# Reading a nanobody interface with MntR, edit by edit

The starting design is a nanobody that lies across a mostly helical surface of MntR, a transcriptional regulator from a Rhodospirillaceae bacterium. All structures and binding outcomes here are computed, and none has been measured.

Target: MTDSDSVKSKLGPPPEGTGAISAHMTPDRQASHFKRARQAREIEIVEDYVELVADLIDEQGEARAVDIAKRLGVTGATVNKMISRLKQMGLVNAEPYRSIFLTKEGRTVAEASRARHHVVVAFLRAVGVDEATAWADAEGMEHRCSPETLEAFSEFVKKQKM

Starting binder: QVQLVESGGGLVQPGGSLRLSCAASGFSSLVFQMGWYRQAPGKQRELVARFGRYGITDYADSVKGRFTISGDNAKNTVYLQMNSLKPEDTAVYYCNALSFDFDSDGDAYDYWGQGTQVTVSS

The predicted pose of the binder on its target:
Amino acid sequence: MTDSDSVKSKLGPPPEGTGAISAHMTPDRQASHFKRARQAREIEIVEDYVELVADLIDEQGEARAVDIAKRLGVTGATVNKMISRLKQMGLVNAEPYRSIFLTKEGRTVAEASRARHHVVVAFLRAVGVDEATAWADAEGMEHRCSPETLEAFSEFVKKQKM
Amino acid sequence: QVQLVESGGGLVQPGGSLRLSCAASGFSSLVFQMGWYRQAPGKQRELVARFGRYGITDYADSVKGRFTISGDNAKNTVYLQMNSLKPEDTAVYYCNALSFDFDSDGDAYDYWGQGTQVTVSS
């Protein structure tokens, strides 16, 4: 991966007549934003896999690598590597050609991810977003929201229902 | 550019305590796990303790109850509190960090520190 300096080259010049704006977008601040976004996407990938394993277990009684590959549209090799990573993290137990199981910790991650989905969707619906759009947008938002933001969303929804 | 810097090793008497620290820097990808391994002269490197992002800890049987691993994921820092030290704990202790490359094929990369000597003798 490139260092923070390569991120600077991807941004256009600041608007003309706004020198104060360019002073606020230091190379270090830009690099920090891209690093955070990259790390959030990495967490999202892990949690999406774990949640999918939970979904397959709940829906059909077992999760297998071929089912995951079908659902995600990726190769079996990609899935096998990721399952190996999840095993290293202690989130799943897996053996070749066998069902994949969640550890206690893996189930906790899956359930927390589902709960974040529900909070964001409920907030978006409460502010007037239709269900299909709320679902789609929540997928992009949930891993980027701080615990403080999610709590605020939840409290807002509770007040509206009362 | 990735650096793992260990500290806290030294000479201690049997029954004593030491606290190892390791700080990792230079990562652009998320560090999913950090831990400690050790290697005594003439032996293979062995796991001592692991600390994962999701709060999961794992210990070698030989150190359970005596060693405690903890960490600060925001700082990519891990600590090993070693109590009730025995001569058998004498080794070079290596910090380890695990990161994944999600760009192409999800390869895992282990990064290692240079090691810190722990010597337990009277």

Numbering runs sequentially along each chain and follows no antibody scheme. The binder's CDR1 loop meets the target from K35 to V46 and touches M89. CDR2 reaches target V46, G90, L91, E105 and V109. CDR3 lays F100 and F102 against largely nonpolar groups, while its aspartates pair with target R38 and K81.

## Step 1: D103E

What happens when this CDR3 acid grows by one carbon?

Prediction: The edit is predicted to be tolerated. Binder D103 forms a salt bridge with target R38, whereas glutamate only grazes R38 and R41. That bridge appears to contribute little, and the starting design stays.

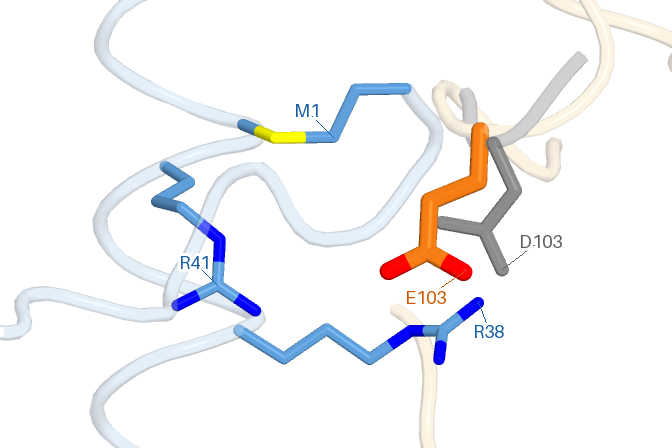
D103E beside target R38 and R41, with the old side chain gray, the new one orange and target residues blue. Here and below, any dashes link polar atoms that lie close in one sampled model; some don't hold up in repeat predictions, and the text doesn't count them.

## Step 2: D107Y

How does an aromatic ring fare in place of another CDR3 acid?

Prediction: Affinity is expected to stay about the same. The salt bridge to target K81 disappears, and tyrosine merely brushes target Q88. The binder also shifts, losing contacts through L30, F32 and L98. These losses do not explain the level outcome, and D107 remains.

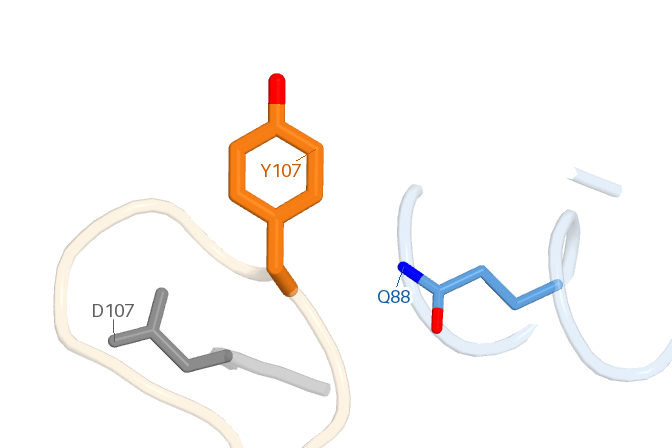
D107Y near target Q88, with the old binder laid onto the new pose.

## Step 3: F100W

Does a larger ring at this CDR3 position matter?

Prediction: The predicted effect is neutral. Tryptophan rests against target R85 and M89, as phenylalanine does. Binder Y54 gains contact with M89, but L30, F32 and L98 each lose a partner. The extra bulk seems to bring no net benefit, so F100 stays.

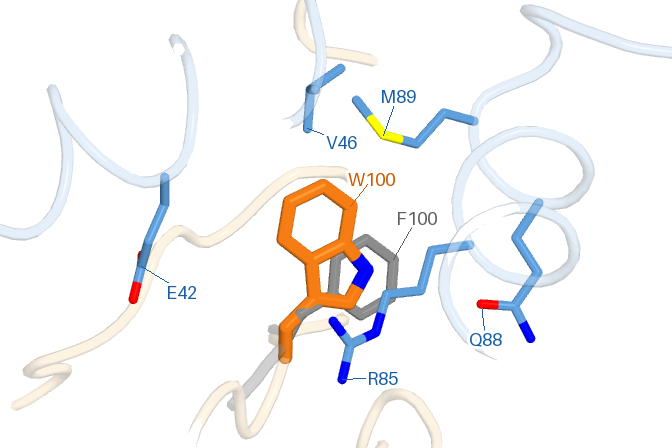
F100W among target E42, V46, R85, Q88 and M89.

## Step 4: G106F

What follows when a CDR3 glycine becomes phenylalanine?

Prediction: The variant is predicted to bind better. Glycine offers only a backbone hydrogen bond to target R85. Phenylalanine preserves it and settles against target I45, T78 and M82, probably burying nonpolar surface that glycine cannot cover. This becomes the best design so far.

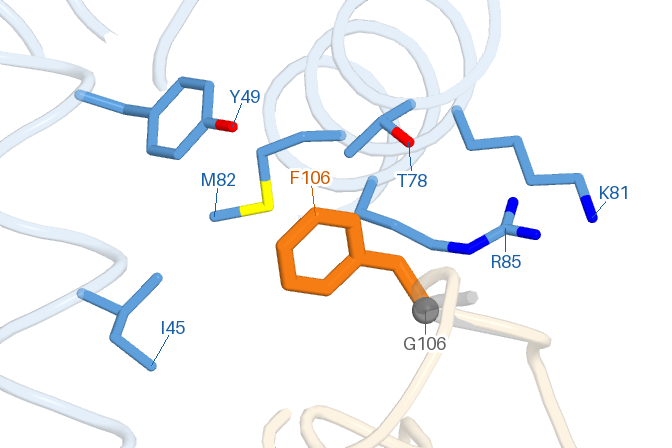
G106F with target I45, Y49, T78, K81, M82 and R85.

## Step 5: I56S

How does CDR2 respond to serine in place of isoleucine?

Prediction: The modelled interaction gets stronger. Isoleucine presses against target G90 and E105, while serine only skims them and M89. Elsewhere, binder Q33 gains a hydrogen bond to the backbone of target Q88 and F100 reaches Q88, although F106 leaves target T78. Removing a branched, nonpolar group from this polar edge may help neighboring residues settle. S56 is carried forward alongside F106.

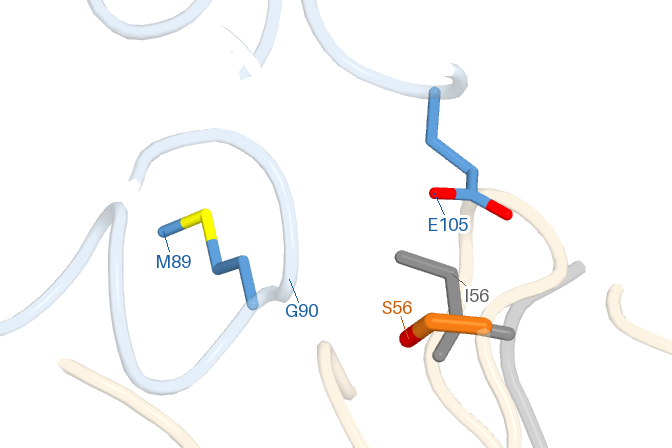
I56S beside target M89, G90 and E105.

## Step 6: S28T and F106G

What comes of pairing a CDR1 threonine with a return to glycine in CDR3?

Prediction: Together they are expected to reduce affinity. Binder position 28 loses its backbone hydrogen bond to target Q39. Glycine keeps the bond to target R85 but gives up the ring's contacts with I45, K81 and M82, and binder D105 loses its backbone bond to K81. Step 4 makes the missing ring the likelier cause, though S28T could contribute. Neither edit is kept.

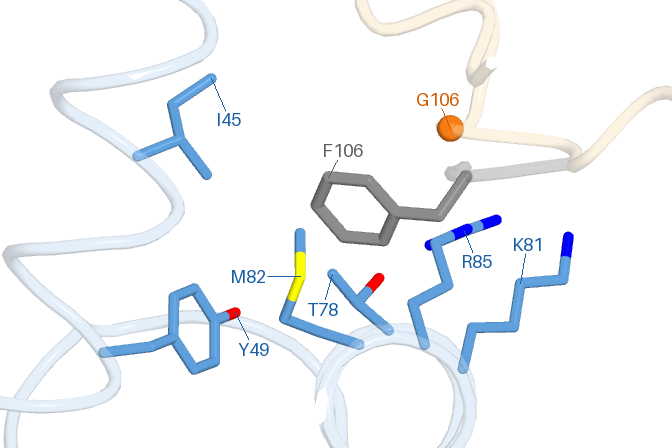
F106G with target I45, Y49, T78, K81, M82 and R85.

## Step 7: L30I

Does it matter where this CDR1 side chain branches?

Prediction: The edit is predicted to be tolerated. Both isomers nestle against target Q39 and I43 and make a backbone hydrogen bond to E42. Similar size and hydrophobicity probably make them interchangeable here. L30 is retained.

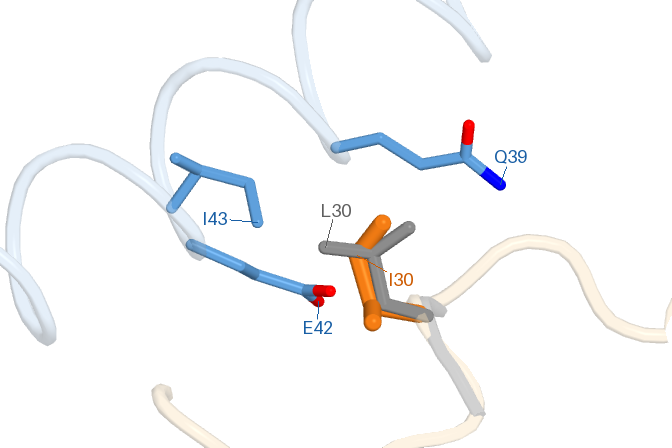
L30I against target Q39, E42 and I43.

## Step 8: F32M

What if a CDR1 ring becomes a flexible, nonpolar chain?

Prediction: The modelled interaction is essentially unchanged. Methionine holds on to target M89 but loses V46. Binder S56 gains a hydrogen bond to the M89 backbone and D103 bridges to target R38, while F100 leaves Q88. These shifts may offset one another, and the best design so far keeps F32.

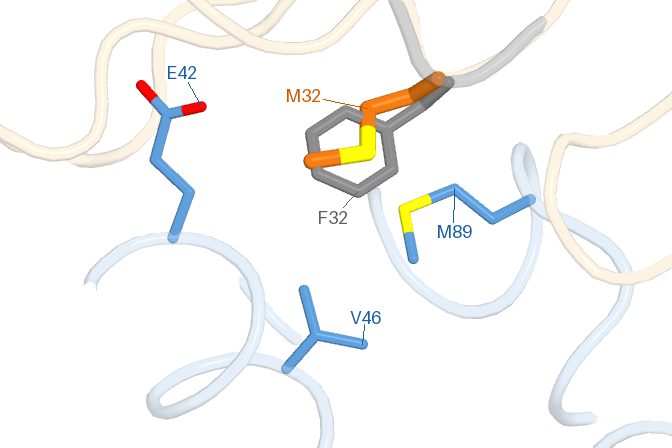
F32M near target E42, V46 and M89.

## Step 9: S56R

How does a long, positive side chain fare in CDR2?

Prediction: The variant is predicted to bind about as well. Arginine lies against target G90, which serine hardly reaches, but forms no salt bridge with nearby E105. Binder Q33 and D105 lose their bonds to target Q88 and K81. Since arginine matches serine, small size alone is unlikely to explain step 5. S56 stays.

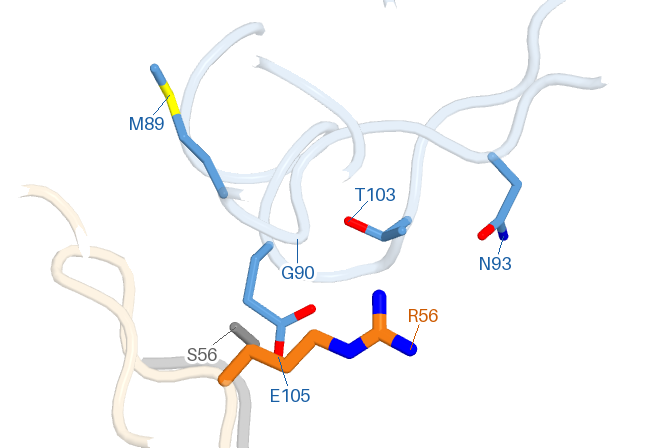
S56R with target M89, G90, N93, T103 and E105.

## Step 10: D105E

What does lengthening the binder's acid at CDR3 position 105 do?

Prediction: The predicted effect is neutral. Glutamate preserves the hydrogen bond to target T78, although the backbone bond to K81 disappears. Either carboxylate seems a suitable partner for the threonine hydroxyl. The edit is set aside.

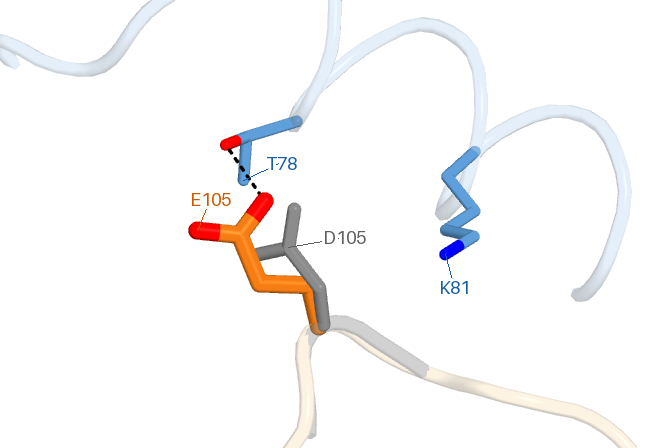
D105E beside target T78 and K81.

## Step 11: D105W

What about tryptophan at the same position?

Prediction: This edit is predicted to be damaging. The backbone bond to target K81 survives, but the hydrogen bond to T78 gives way to simple packing, and binder F100 loses target Q88. With step 10, this suggests that a polar, acidic group suits the site better than a bulky ring. D105 remains.

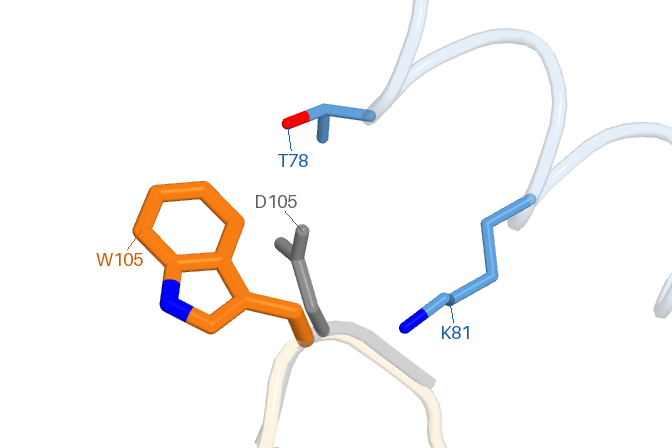
D105W beside target T78 and K81.

## Step 12: L30F and A108V

How do larger nonpolar residues in CDR1 and CDR3 fare together?

Prediction: The variant is predicted to bind far worse. Binder F30 leaves target Q39 and spreads over E42, I43, V46 and M89. Binder S28 and S29 lose their hydrogen bonds to Q39 and E42, and F32 loses V46, despite some new contacts elsewhere. V108 meets target R85 just as alanine does. Crowding in CDR1 is plausible, but neither edit is tested alone. Both are dropped.

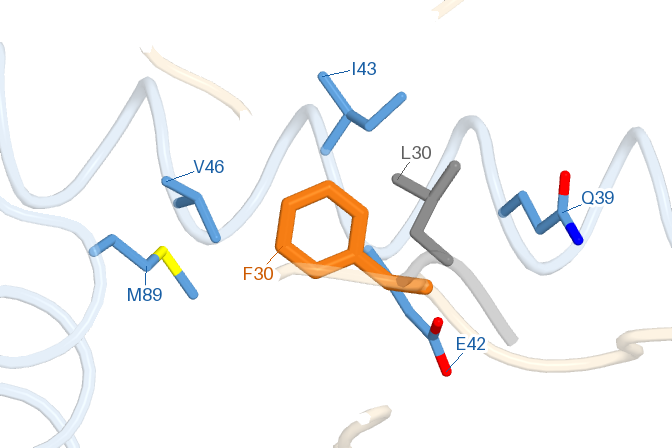
L30F among target Q39, E42, I43, V46 and M89.

## Step 13: S28G

What happens when this CDR1 serine loses its side chain?

Prediction: No real change in affinity is expected. The hydrogen bond to target Q39 comes from the backbone, so glycine can still make it, and binder F106 regains target T78. The hydroxyl appears dispensable, but the best design so far keeps S28.

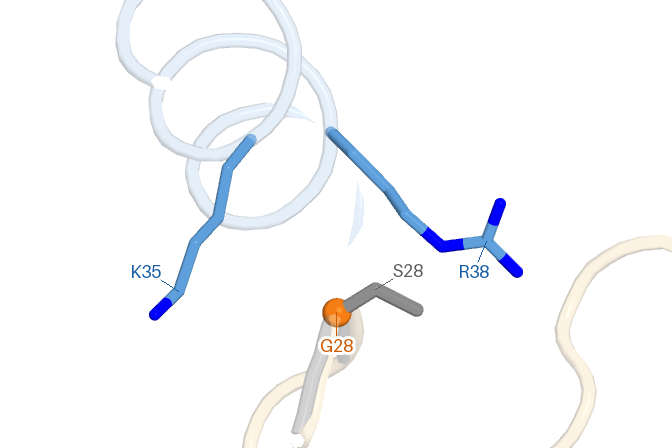
S28G near target K35 and R38.

## Step 14: A108S

Does adding a hydroxyl to this CDR3 alanine make a difference?

Prediction: Serine is predicted to be tolerated. It sits against target R85 like alanine and adds no hydrogen bond, so either small residue seems adequate. A108 is retained.

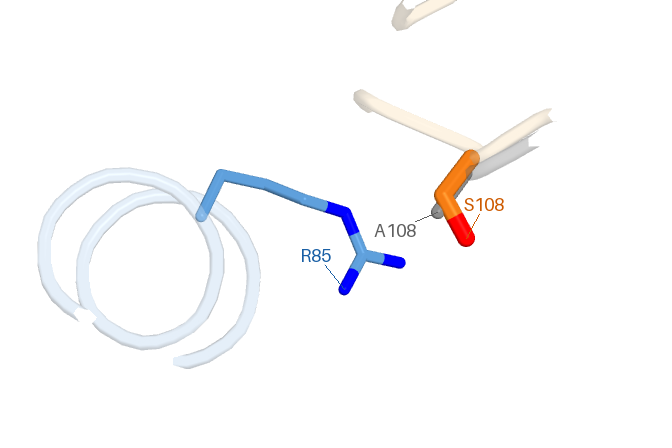
A108S against target R85.

## Step 15: S28T and S56R

How do these CDR1 and CDR2 edits behave in combination?

Prediction: The modelled interaction stays about as strong. This time T28 keeps the backbone bond to target Q39. Binder R56 donates hydrogen bonds to the backbone of target K87 and Q88, while binder Q33 loses its own to Q88, perhaps an even exchange. The result also supports blaming the lost ring in step 6. Neither edit is adopted.

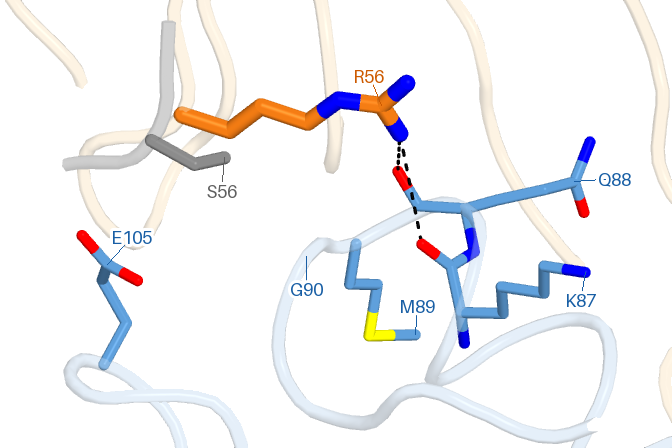
S56R with target K87, Q88, M89, G90 and E105.

## Step 16: F32M and F102G

What follows when CDR1 and CDR3 each give up a ring?

Prediction: The pair is expected to enhance affinity. Binder M32 trades target V46 for R85 and keeps M89. G102 abandons target I45 and V46 and scarcely reaches E42. Binder Y54 leaves V46 but gains a backbone-to-backbone hydrogen bond with M89, and CDR1 rearranges its contacts with Q39 and E42.

Binder F100 now covers target E42, V46 and M82 as well as R85 and M89, suggesting that it uses the vacated room. F32M alone is neutral in step 8, so the gain seems to need F102G, either by itself or in combination. Both edits are carried forward.

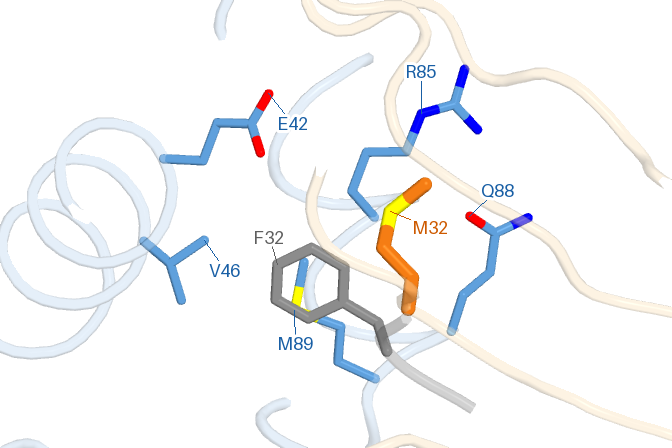
F32M among target E42, V46, R85, Q88 and M89.

## Step 17: S29K and Y54R

What do positive charges at these CDR1 and CDR2 positions do?

Prediction: The predicted effect is strongly negative. Binder S29 normally hydrogen-bonds to target E42, and Y54 lies against target M89, L91, E105 and V109. The variant cannot be placed reliably, so its contacts are unknown. Long, charged chains may fit these sites poorly despite the nearby glutamates, but the edits cannot be judged separately. Neither is kept.

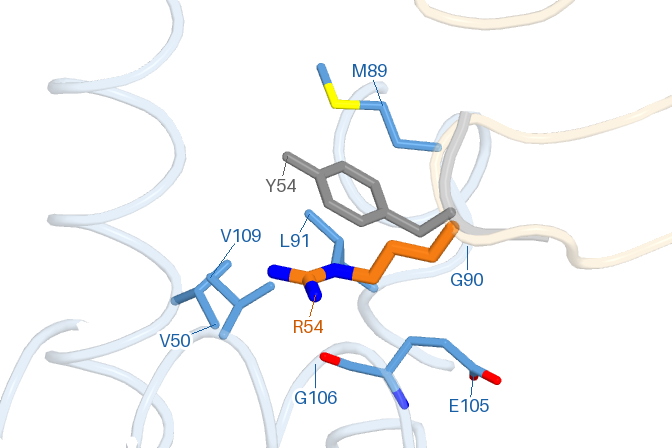
Y54R near target M89, L91, E105 and V109, with the variant laid onto the earlier design's pose.

## The final design

The best design overall comes from step 16 and carries F32M, I56S, F102G and G106F. It is predicted to bind far better than the start, with moderate confidence in the modelled interface.

Final binder: QVQLVESGGGLVQPGGSLRLSCAASGFSSLVMQMGWYRQAPGKQRELVARFGRYGSTDYADSVKGRFTISGDNAKNTVYLQMNSLKPEDTAVYYCNALSFDGDSDFDAYDYWGQGTQVTVSS

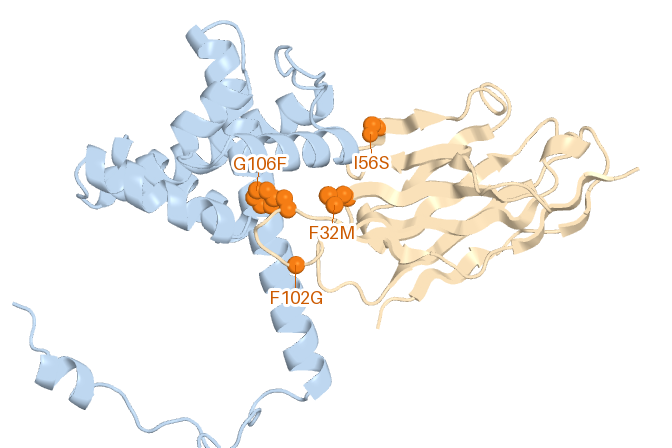
The whole final complex, with the target pale blue, the binder pale orange and side chains that differ from the start as orange spheres.

## What this target wants

The predictions favor nonpolar coverage of the target's helices. Phenylalanine at binder position 106, against target I45, Y49, T78, K81 and M82, is the best-supported feature. F100 covers the neighboring V46, R85 and M89 surface, best with methionine at 32 and glycine at 102. Y54 extends the interface to target L91 and V109, though its contribution is not isolated.

Around this core, the predictions favor serine or arginine over isoleucine at binder position 56, and an acid at 105. Leucine or isoleucine suits 30, small residues suffice at 28 and 108, and S29 supplies a hydrogen bond to target E42. The starting salt bridges from 103 and 107 each appear dispensable.

The predictions argue against glycine at binder position 106, tryptophan at 105, and the pairs L30F with A108V and S29K with Y54R. Added bulk appears useful only where the target has uncovered nonpolar surface and room to receive it.